# Design review: a minibinder against a bacterial transglycosylase SLT domain

The site on this bacterial transglycosylase SLT domain-containing protein poses a problem of mixed chemistry. Tryptophan, tyrosine and phenylalanine rings lie among charged side chains of both signs, with histidines and exposed backbone in the adjoining loops. A binder has to cover the rings without stranding a polar group away from both water and a partner. All structures and binding outcomes described here are computational predictions, not measurements.

Target sequence: MNTHRDFSRSGAVSARWRLCALVLGCVAWTSANADCFDKAAAWQHVNPFVLRAIAWQESHYHGDARNLNTNGSVDYGLMQINTVHLPALSRYGIGKDALMSPCKNVYIAAWLLRQQINTYGNTWTAVGSYHSATPALRDQYAHQIEGILRRWHVLRPEGDKTTGGQRSEVAIKDASNVR

Starting binder, 73 residues: MEEQFRKLREHFAGKSPEAEAAVRRLEEKFAAGTLGDEDKEDLEVLAAGIQSGGARRALRELWRAYQEAYARQ

A model of the two together, with the target as the first chain:
């Protein structure tokens, strides 16, 4: 029978078009445009915007950054990974040269961030602990990362009052990758 | 810097009117030599949307130019 008899055909055509567009958009978006931040985040089940914010704070996306610390350790690359982590990384065959590879640097940082999230949950404490275990430095860093994420408009709105620990969760608008 | 702005324009084309406008404002201010503290917000907007190594390197160079302009003030 013709299309005039199918009362849902215009809806079906619209639904098929939207469905095709959704499928093509999702596939193209996830597979064609994914970069190391998205891949590392998916691998470790952390949020890719948190990884990007750390990279922006740490190096402003300079993959060749090197910074000597007062205790003789060195922060390397895009995510400023400290050489204190090399013994743990060596158990997986990962050496210093990986720290200067921009993509490998991001993967290692995602793994380190996941360890903090496993310890502290999906909290600003975990984010700050990426940088420092010292409470004052930890909390300052967490505020810096939160500020970046708010300017990026990726955080869900907080309540209007200071609520302490109840508002300590990292509440990303799209948190599907966080577990 | 002309090549870096071309890369940024191409990267953000059709993705976000906010990001496209930020690239235009930054390019205009760079050409005029008027980059200043207020432009940090536009740089932050672009940083959120970088999804390729080429665009990331272009933004890195623009950030360096911003930092140099700030230091001269």

The binder meets the site with helix 3, helix 4 and the loop between them. Its A47 and L59 lie against target W56 and Y61, and the backbones of its E44, A47 and I50 form hydrogen bonds with target W152, Y61 and R52, respectively. Every mutation is in the binder. Each mutant is made from the incumbent, the best design so far, and compared with it.

## The charged positions on helices 3 and 4

E44K, in helix 3, is predicted to be deleterious. In the starting design, the glutamate rests against target W56 and forms a salt bridge with target R151. With lysine, the binder has no reliable placement on the target. The likely cause is that a positive charge now sits beside the arginine, turning attraction into repulsion. The starting design remains the incumbent.

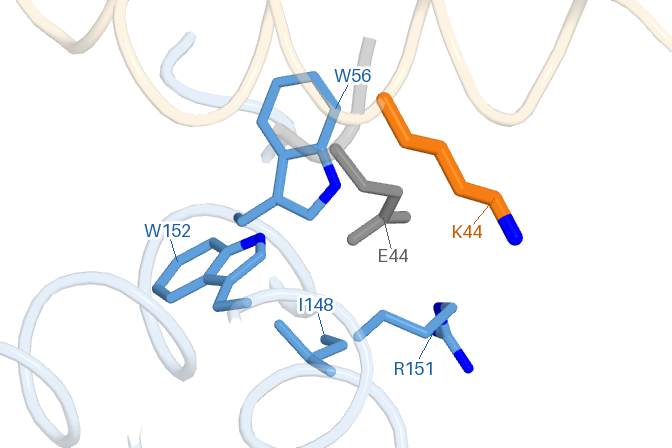
E44K is overlaid on the earlier design's pose, with the old side chain in gray, the new one in orange, and target W56, I148, R151 and W152 in blue. Only one of the repeated predictions is pictured each time, with dashes for its possible hydrogen bonds; a bond that most other predictions lack is treated as absent in the text.

With R56N, in helix 4, predicted binding is weaker. The arginine pairs with target D35 and lies against target F37 and Y61, although it also comes close to the like charge of target R52. Asparagine would relieve that repulsion, but it is neutral and probably too short to preserve the favorable contacts. Its binding mode is uncertain, and the binder keeps R56.

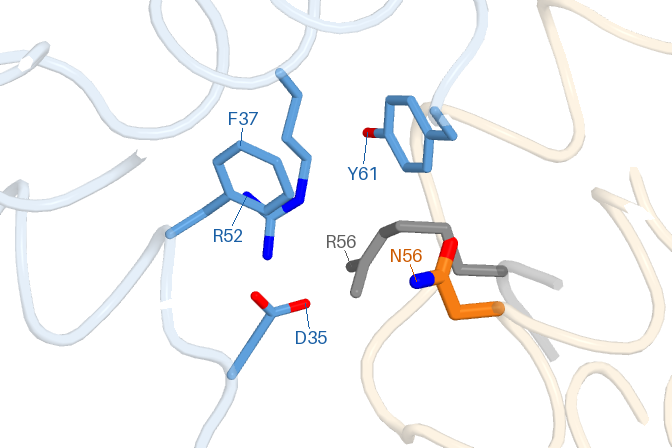
R56N is shown with target D35, F37, R52 and Y61.

The double mutant E44R and W63F is expected to be a weaker binder. It places another positive residue opposite target R151 and shrinks the helix 4 ring that covers target W56 and H60. No dependable complex emerges. Charge repulsion would fit both this result and E44K, but the share due to the smaller ring cannot be separated out. Neither mutation is retained.

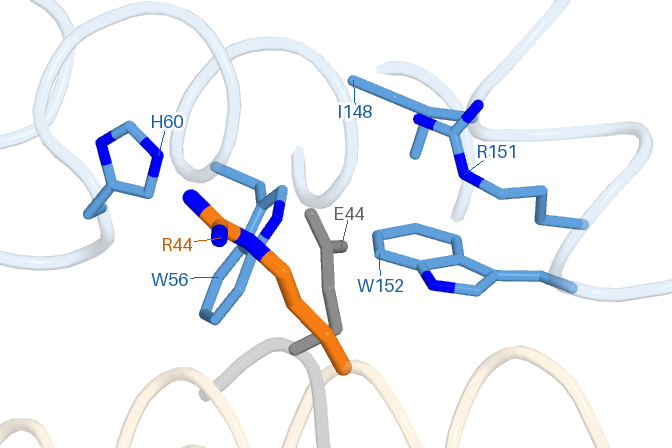
E44R is shown with target W56, H60, I148, R151 and W152.

## The flanks of the connecting loop

When A48R in helix 3 is combined with G53I in helix 4, predicted binding is improved. The alanine touches only target W152, whereas the arginine lies against both F49 and W152 and forms hydrogen bonds to the target backbone at W152 and R179. Arginine suits such a spot because its long stem can cover rings while its tip donates hydrogen bonds to carbonyls. The glycine has no persistent contact, but the isoleucine meets target N33 and A34, and its backbone bonds to that of N33.

Elsewhere, binder L43 gains contact with target W56, binder Q51 forms a main-chain hydrogen bond with target D35, and binder A47 loses contact with target W152. The broader interface plausibly explains the gain, though neither mutation can be credited alone. Both are carried forward in the new incumbent.

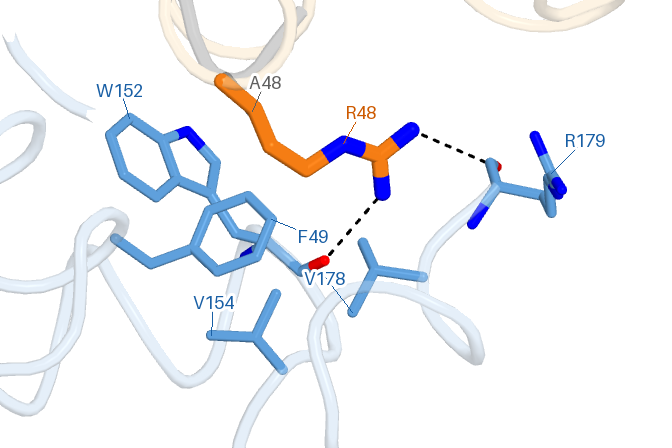
A48R is shown with target F49, W152, V154, V178 and R179.

## The aromatic face

The predicted effect of W63L, in helix 4, is strongly negative. In the incumbent, this tryptophan spans target W56, H60 and H62, and the leucine mutant cannot be placed with confidence. Leucine is hydrophobic but lacks the broad, flat indole surface, which suggests that size and shape matter here as well as nonpolar character. The tryptophan stays.

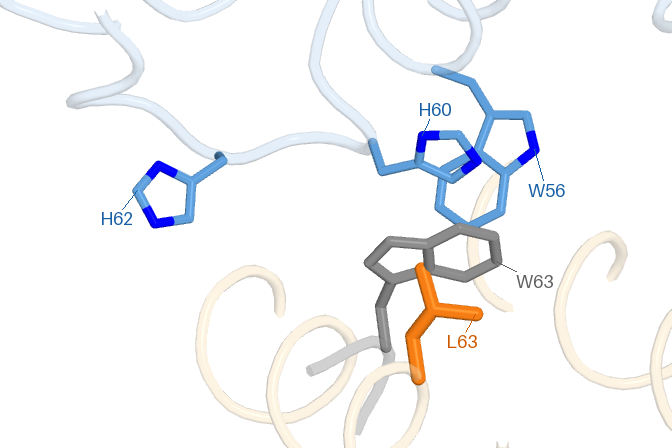
W63L is shown with target W56, H60 and H62.

R48Y, in helix 3, makes predicted binding much weaker. Tyrosine might seem a natural partner for target F49 and W152, yet no well-defined complex results. Its rigid ring probably cannot follow the arginine's path across those residues, and its hydroxyl is a limited substitute for a guanidinium group bonding to the target backbone. The incumbent keeps R48.

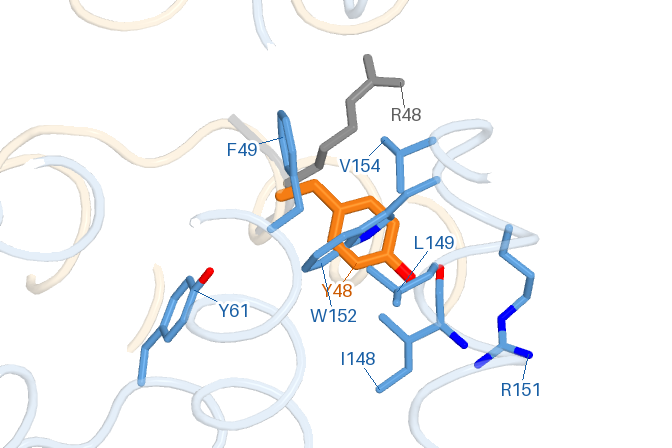
R48Y is overlaid on the earlier design's pose, among target residues including F49, Y61, R151 and W152.

Together, L43Y in helix 3 and R64Q in helix 4 are predicted to be highly deleterious. Binder L43 sits against target W56, while binder R64 only grazes target H62, and the mutant has no trustworthy bound arrangement. Crowding of the target tryptophan by the larger tyrosine is a reasonable guess, but neither mutation is tested alone. Both are dropped.

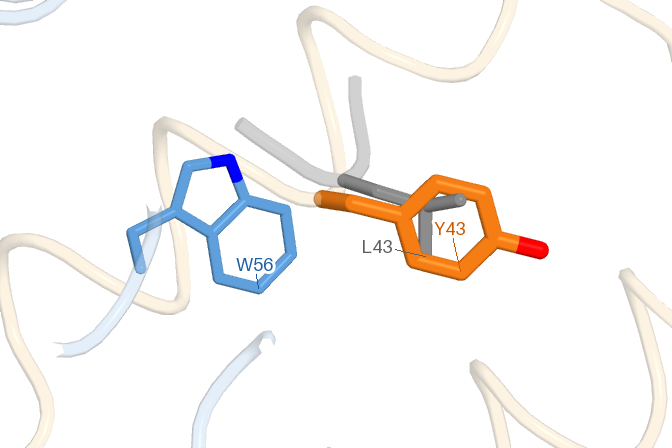
L43Y is shown with target W56.

The L59F mutant, altered in helix 4, is expected to be a far weaker binder. Leucine fits against target W56 and Y61, and phenylalanine leaves the binder's position unresolved. The space between the two proteins appears to suit leucine's branched shape, so an aromatic neighborhood does not necessarily have room for another ring. The incumbent is unchanged.

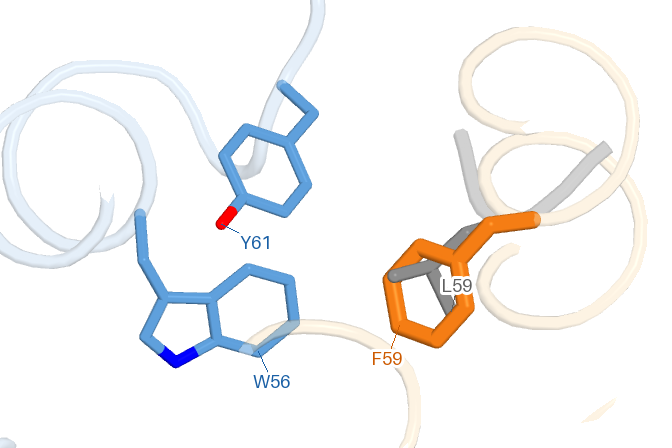
L59F is shown with target W56 and Y61.

## The rim of the site

With R64E, in helix 4, predicted binding is much stronger. Where the arginine merely brushes target H62, the glutamate settles against it and forms a hydrogen bond. A carboxylate is a good acceptor for a histidine NH group and would be favored further if the ring carried any positive charge. Turning a marginal contact into a specific one probably accounts for the gain. This mutant becomes the incumbent, carrying R48, I53 and E64.

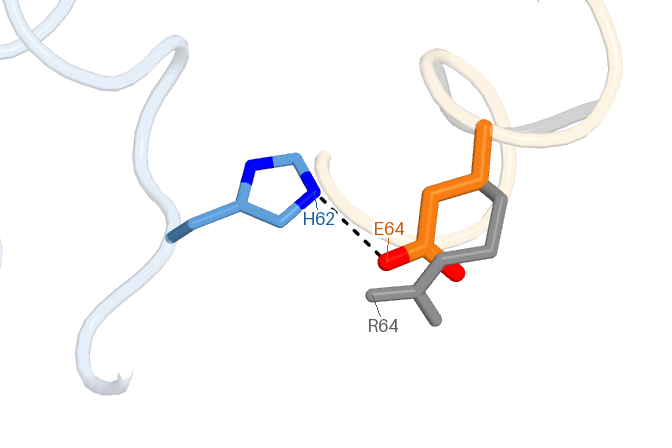
R64E is shown with target H62.

R48V, in helix 3, greatly reduces predicted binding. In the current incumbent, the arginine covers target F49 and W152 and bonds to the backbone of W152, while valine gives no credible docked structure. Valine is short, has no side-chain donor and is a relatively poor helix former. Taken with R48Y, this suggests that hydrophobic surface alone cannot replace arginine's reach and polar tip. R48 is retained.

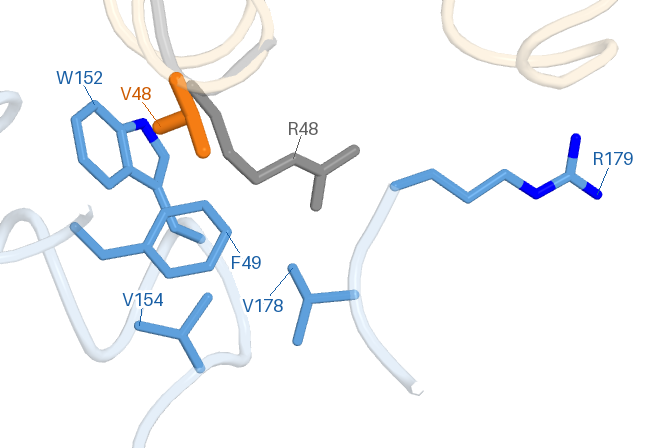
R48V is overlaid on the earlier design's pose, beside target F49, W152, V154, V178 and R179.

For R56E, in helix 4, the predicted effect is large and negative. The arginine lies against target Y61 and L78 in this incumbent, and the mutant has no settled placement. The salt bridge to target D35 is absent from the incumbent's model, so its loss is not a secure explanation. Still, target D35 and D38 are nearby and could repel a glutamate, which, like asparagine, also lacks arginine's length. The mutation is discarded.

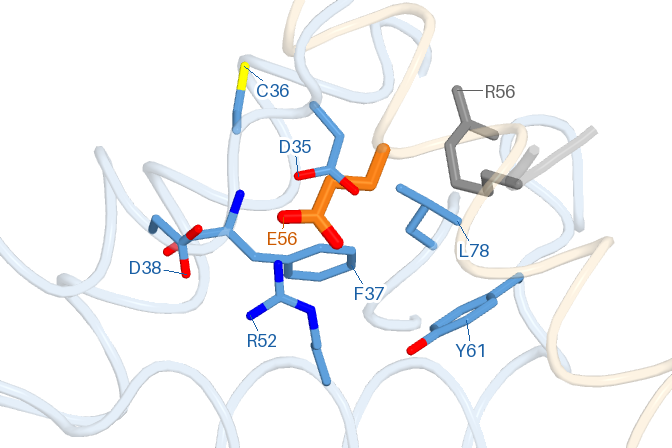
R56E is overlaid on the earlier design's pose, with target residues including D35, D38, R52, Y61 and L78.

## Along helix 4

Predicted binding is far weaker with L59A. Alanine removes most of the side chain that contacts target W56 and Y61, and no reliable complex is obtained. It probably leaves a gap where phenylalanine introduces too much bulk. The two results together point to a narrow size preference, and leucine stays.

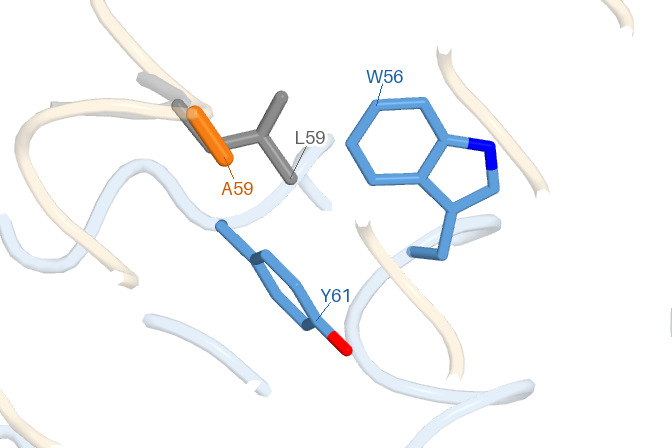
L59A is shown with target W56 and Y61.

I53P, near the start of the helix, is predicted to be severely deleterious. The isoleucine touches target N33 and shares a main-chain hydrogen bond with it. Proline has no amide hydrogen and restricts backbone geometry, so it may disrupt that pairing or reshape the adjacent binder loop. The mutant's structure on the target is too uncertain to tell which. I53 is kept.

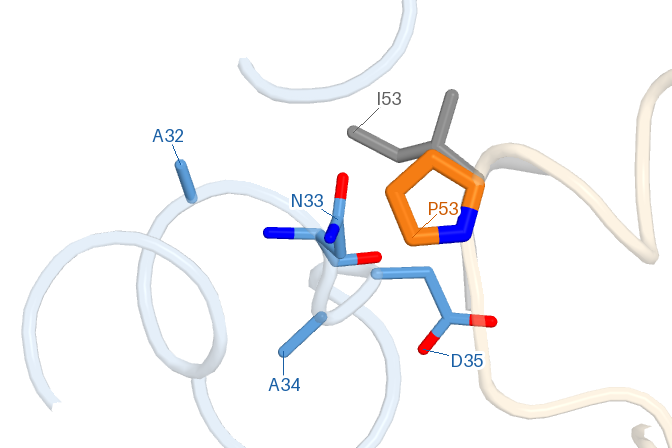
I53P is overlaid on the earlier design's pose, next to target A32, N33, A34 and D35.

The R60T mutant is expected to be a stronger binder. The arginine contacts target Y61 and H62 and forms a salt bridge with target D64. Threonine keeps the packing and gives up the salt bridge, while binder R48 regains its hydrogen bond to the backbone of target R179. These contacts do not fully explain the improvement. Exposed salt bridges often contribute little, and a compact side chain may provide similar packing with less loss of mobility. T60 joins the incumbent.

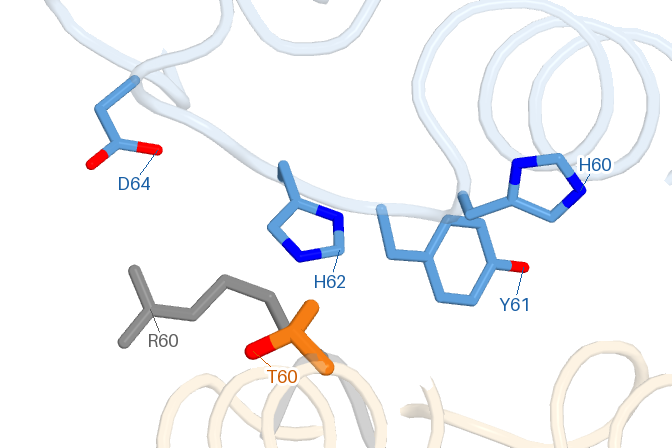
R60T is shown with target H60, Y61, H62 and D64.

## Helix 3 and its neighbors across the interface

Pairing R48V with W63F sharply reduces predicted binding. Valine cannot supply the arginine's hydrogen bonds to the target backbone at W152 and R179, and phenylalanine offers less surface to target W56, H60 and H62. The binder finds no convincing position. R48V alone is strongly deleterious in the preceding incumbent's predictions and may be sufficient here, so the effect of W63F itself remains unknown. Neither is adopted.

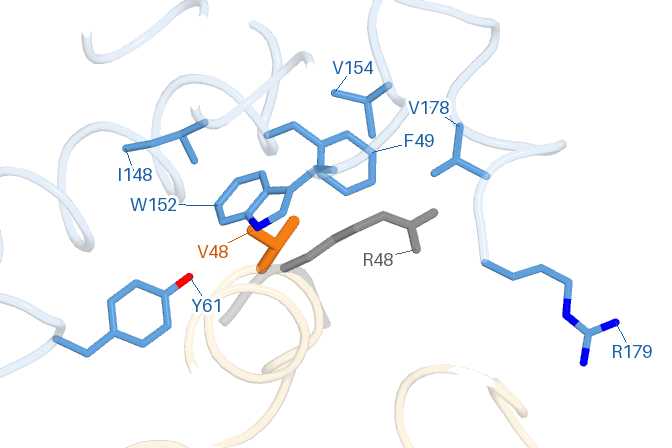
R48V is overlaid on the earlier design's pose, among target residues including F49, W152, V154 and R179.

The combination of E44F and E64A has a strongly negative predicted effect. The complex is still defined, so the exchange is visible. Phenylalanine preserves the glutamate's packing against target W56, I148 and W152 and its backbone hydrogen bond, but only touches target R151 instead of forming a salt bridge. Alanine loses the hydrogen bond and packing with target H62.

Binder E41 now pairs with target R151, and binder T60 trades its packing against target Y61 for a hydrogen bond to that residue's backbone. These adjustments apparently fail to compensate for the two lost glutamates, although the cost cannot be divided between them. The incumbent stands.

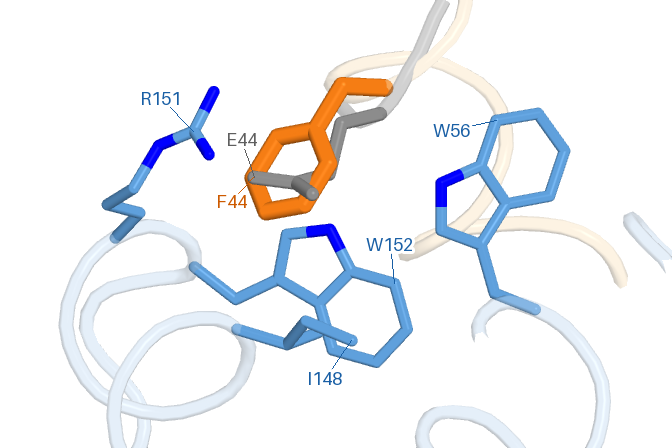
E44F is shown with target W56, I148, R151 and W152.

With L43E in helix 3 and I50Y in the connecting loop, predicted binding is much weaker. The leucine covers part of target W56, while the isoleucine touches target Y61 and bonds through its backbone to target R52. The mutant cannot be positioned reliably. Burying a carboxylate against tryptophan could be costly, as could forcing a larger ring into the loop, but the two are not separated. Neither mutation is carried forward.

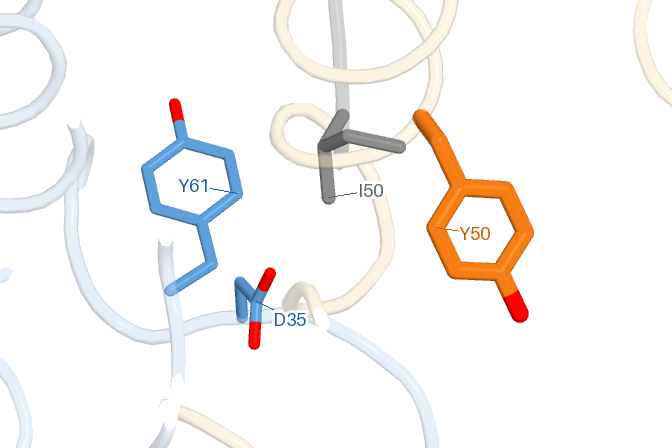
I50Y is overlaid on the earlier design's pose, with target D35 and Y61.

## The whole interface

The best design in the series carries A48R, G53I, R60T and R64E. It is expected to be a much stronger binder than the starting design, and its interface is modelled with confidence.

Final binder sequence: MEEQFRKLREHFAGKSPEAEAAVRRLEEKFAAGTLGDEDKEDLEVLARGIQSIGARRALTELWEAYQEAYARQ

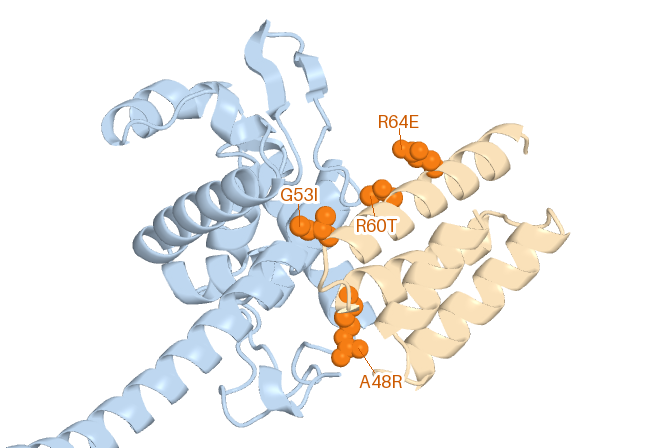
The final complex is shown with the target in pale blue, the binder in pale orange, and the side chains that differ from the start as orange spheres.

The predictions favor a closely fitted nonpolar center over target W56 and Y61, supplied by binder L43, A47, I50 and L59, with the broad ring of binder W63 extending to the target histidines. The clearest evidence is for a leucine-sized residue at position 59 and for tryptophan over leucine at 63. Positions 43 and 50 are changed only in double mutants, and 47 is never varied.

Around that center, the predictions favor specific polar partners: glutamate at binder position 44 for target R151, glutamate at 64 for target H62, arginine at 48 to cross target F49 and W152 and reach the backbone, and arginine at 56 near target D35 and Y61. Compact threonine is preferred to arginine at 60, and isoleucine at 53 is compatible with main-chain pairing to target N33. They argue against reversing the charge at 44 or 56, placing valine or tyrosine at 48, introducing proline at 53, and either enlarging or trimming the leucine at 59.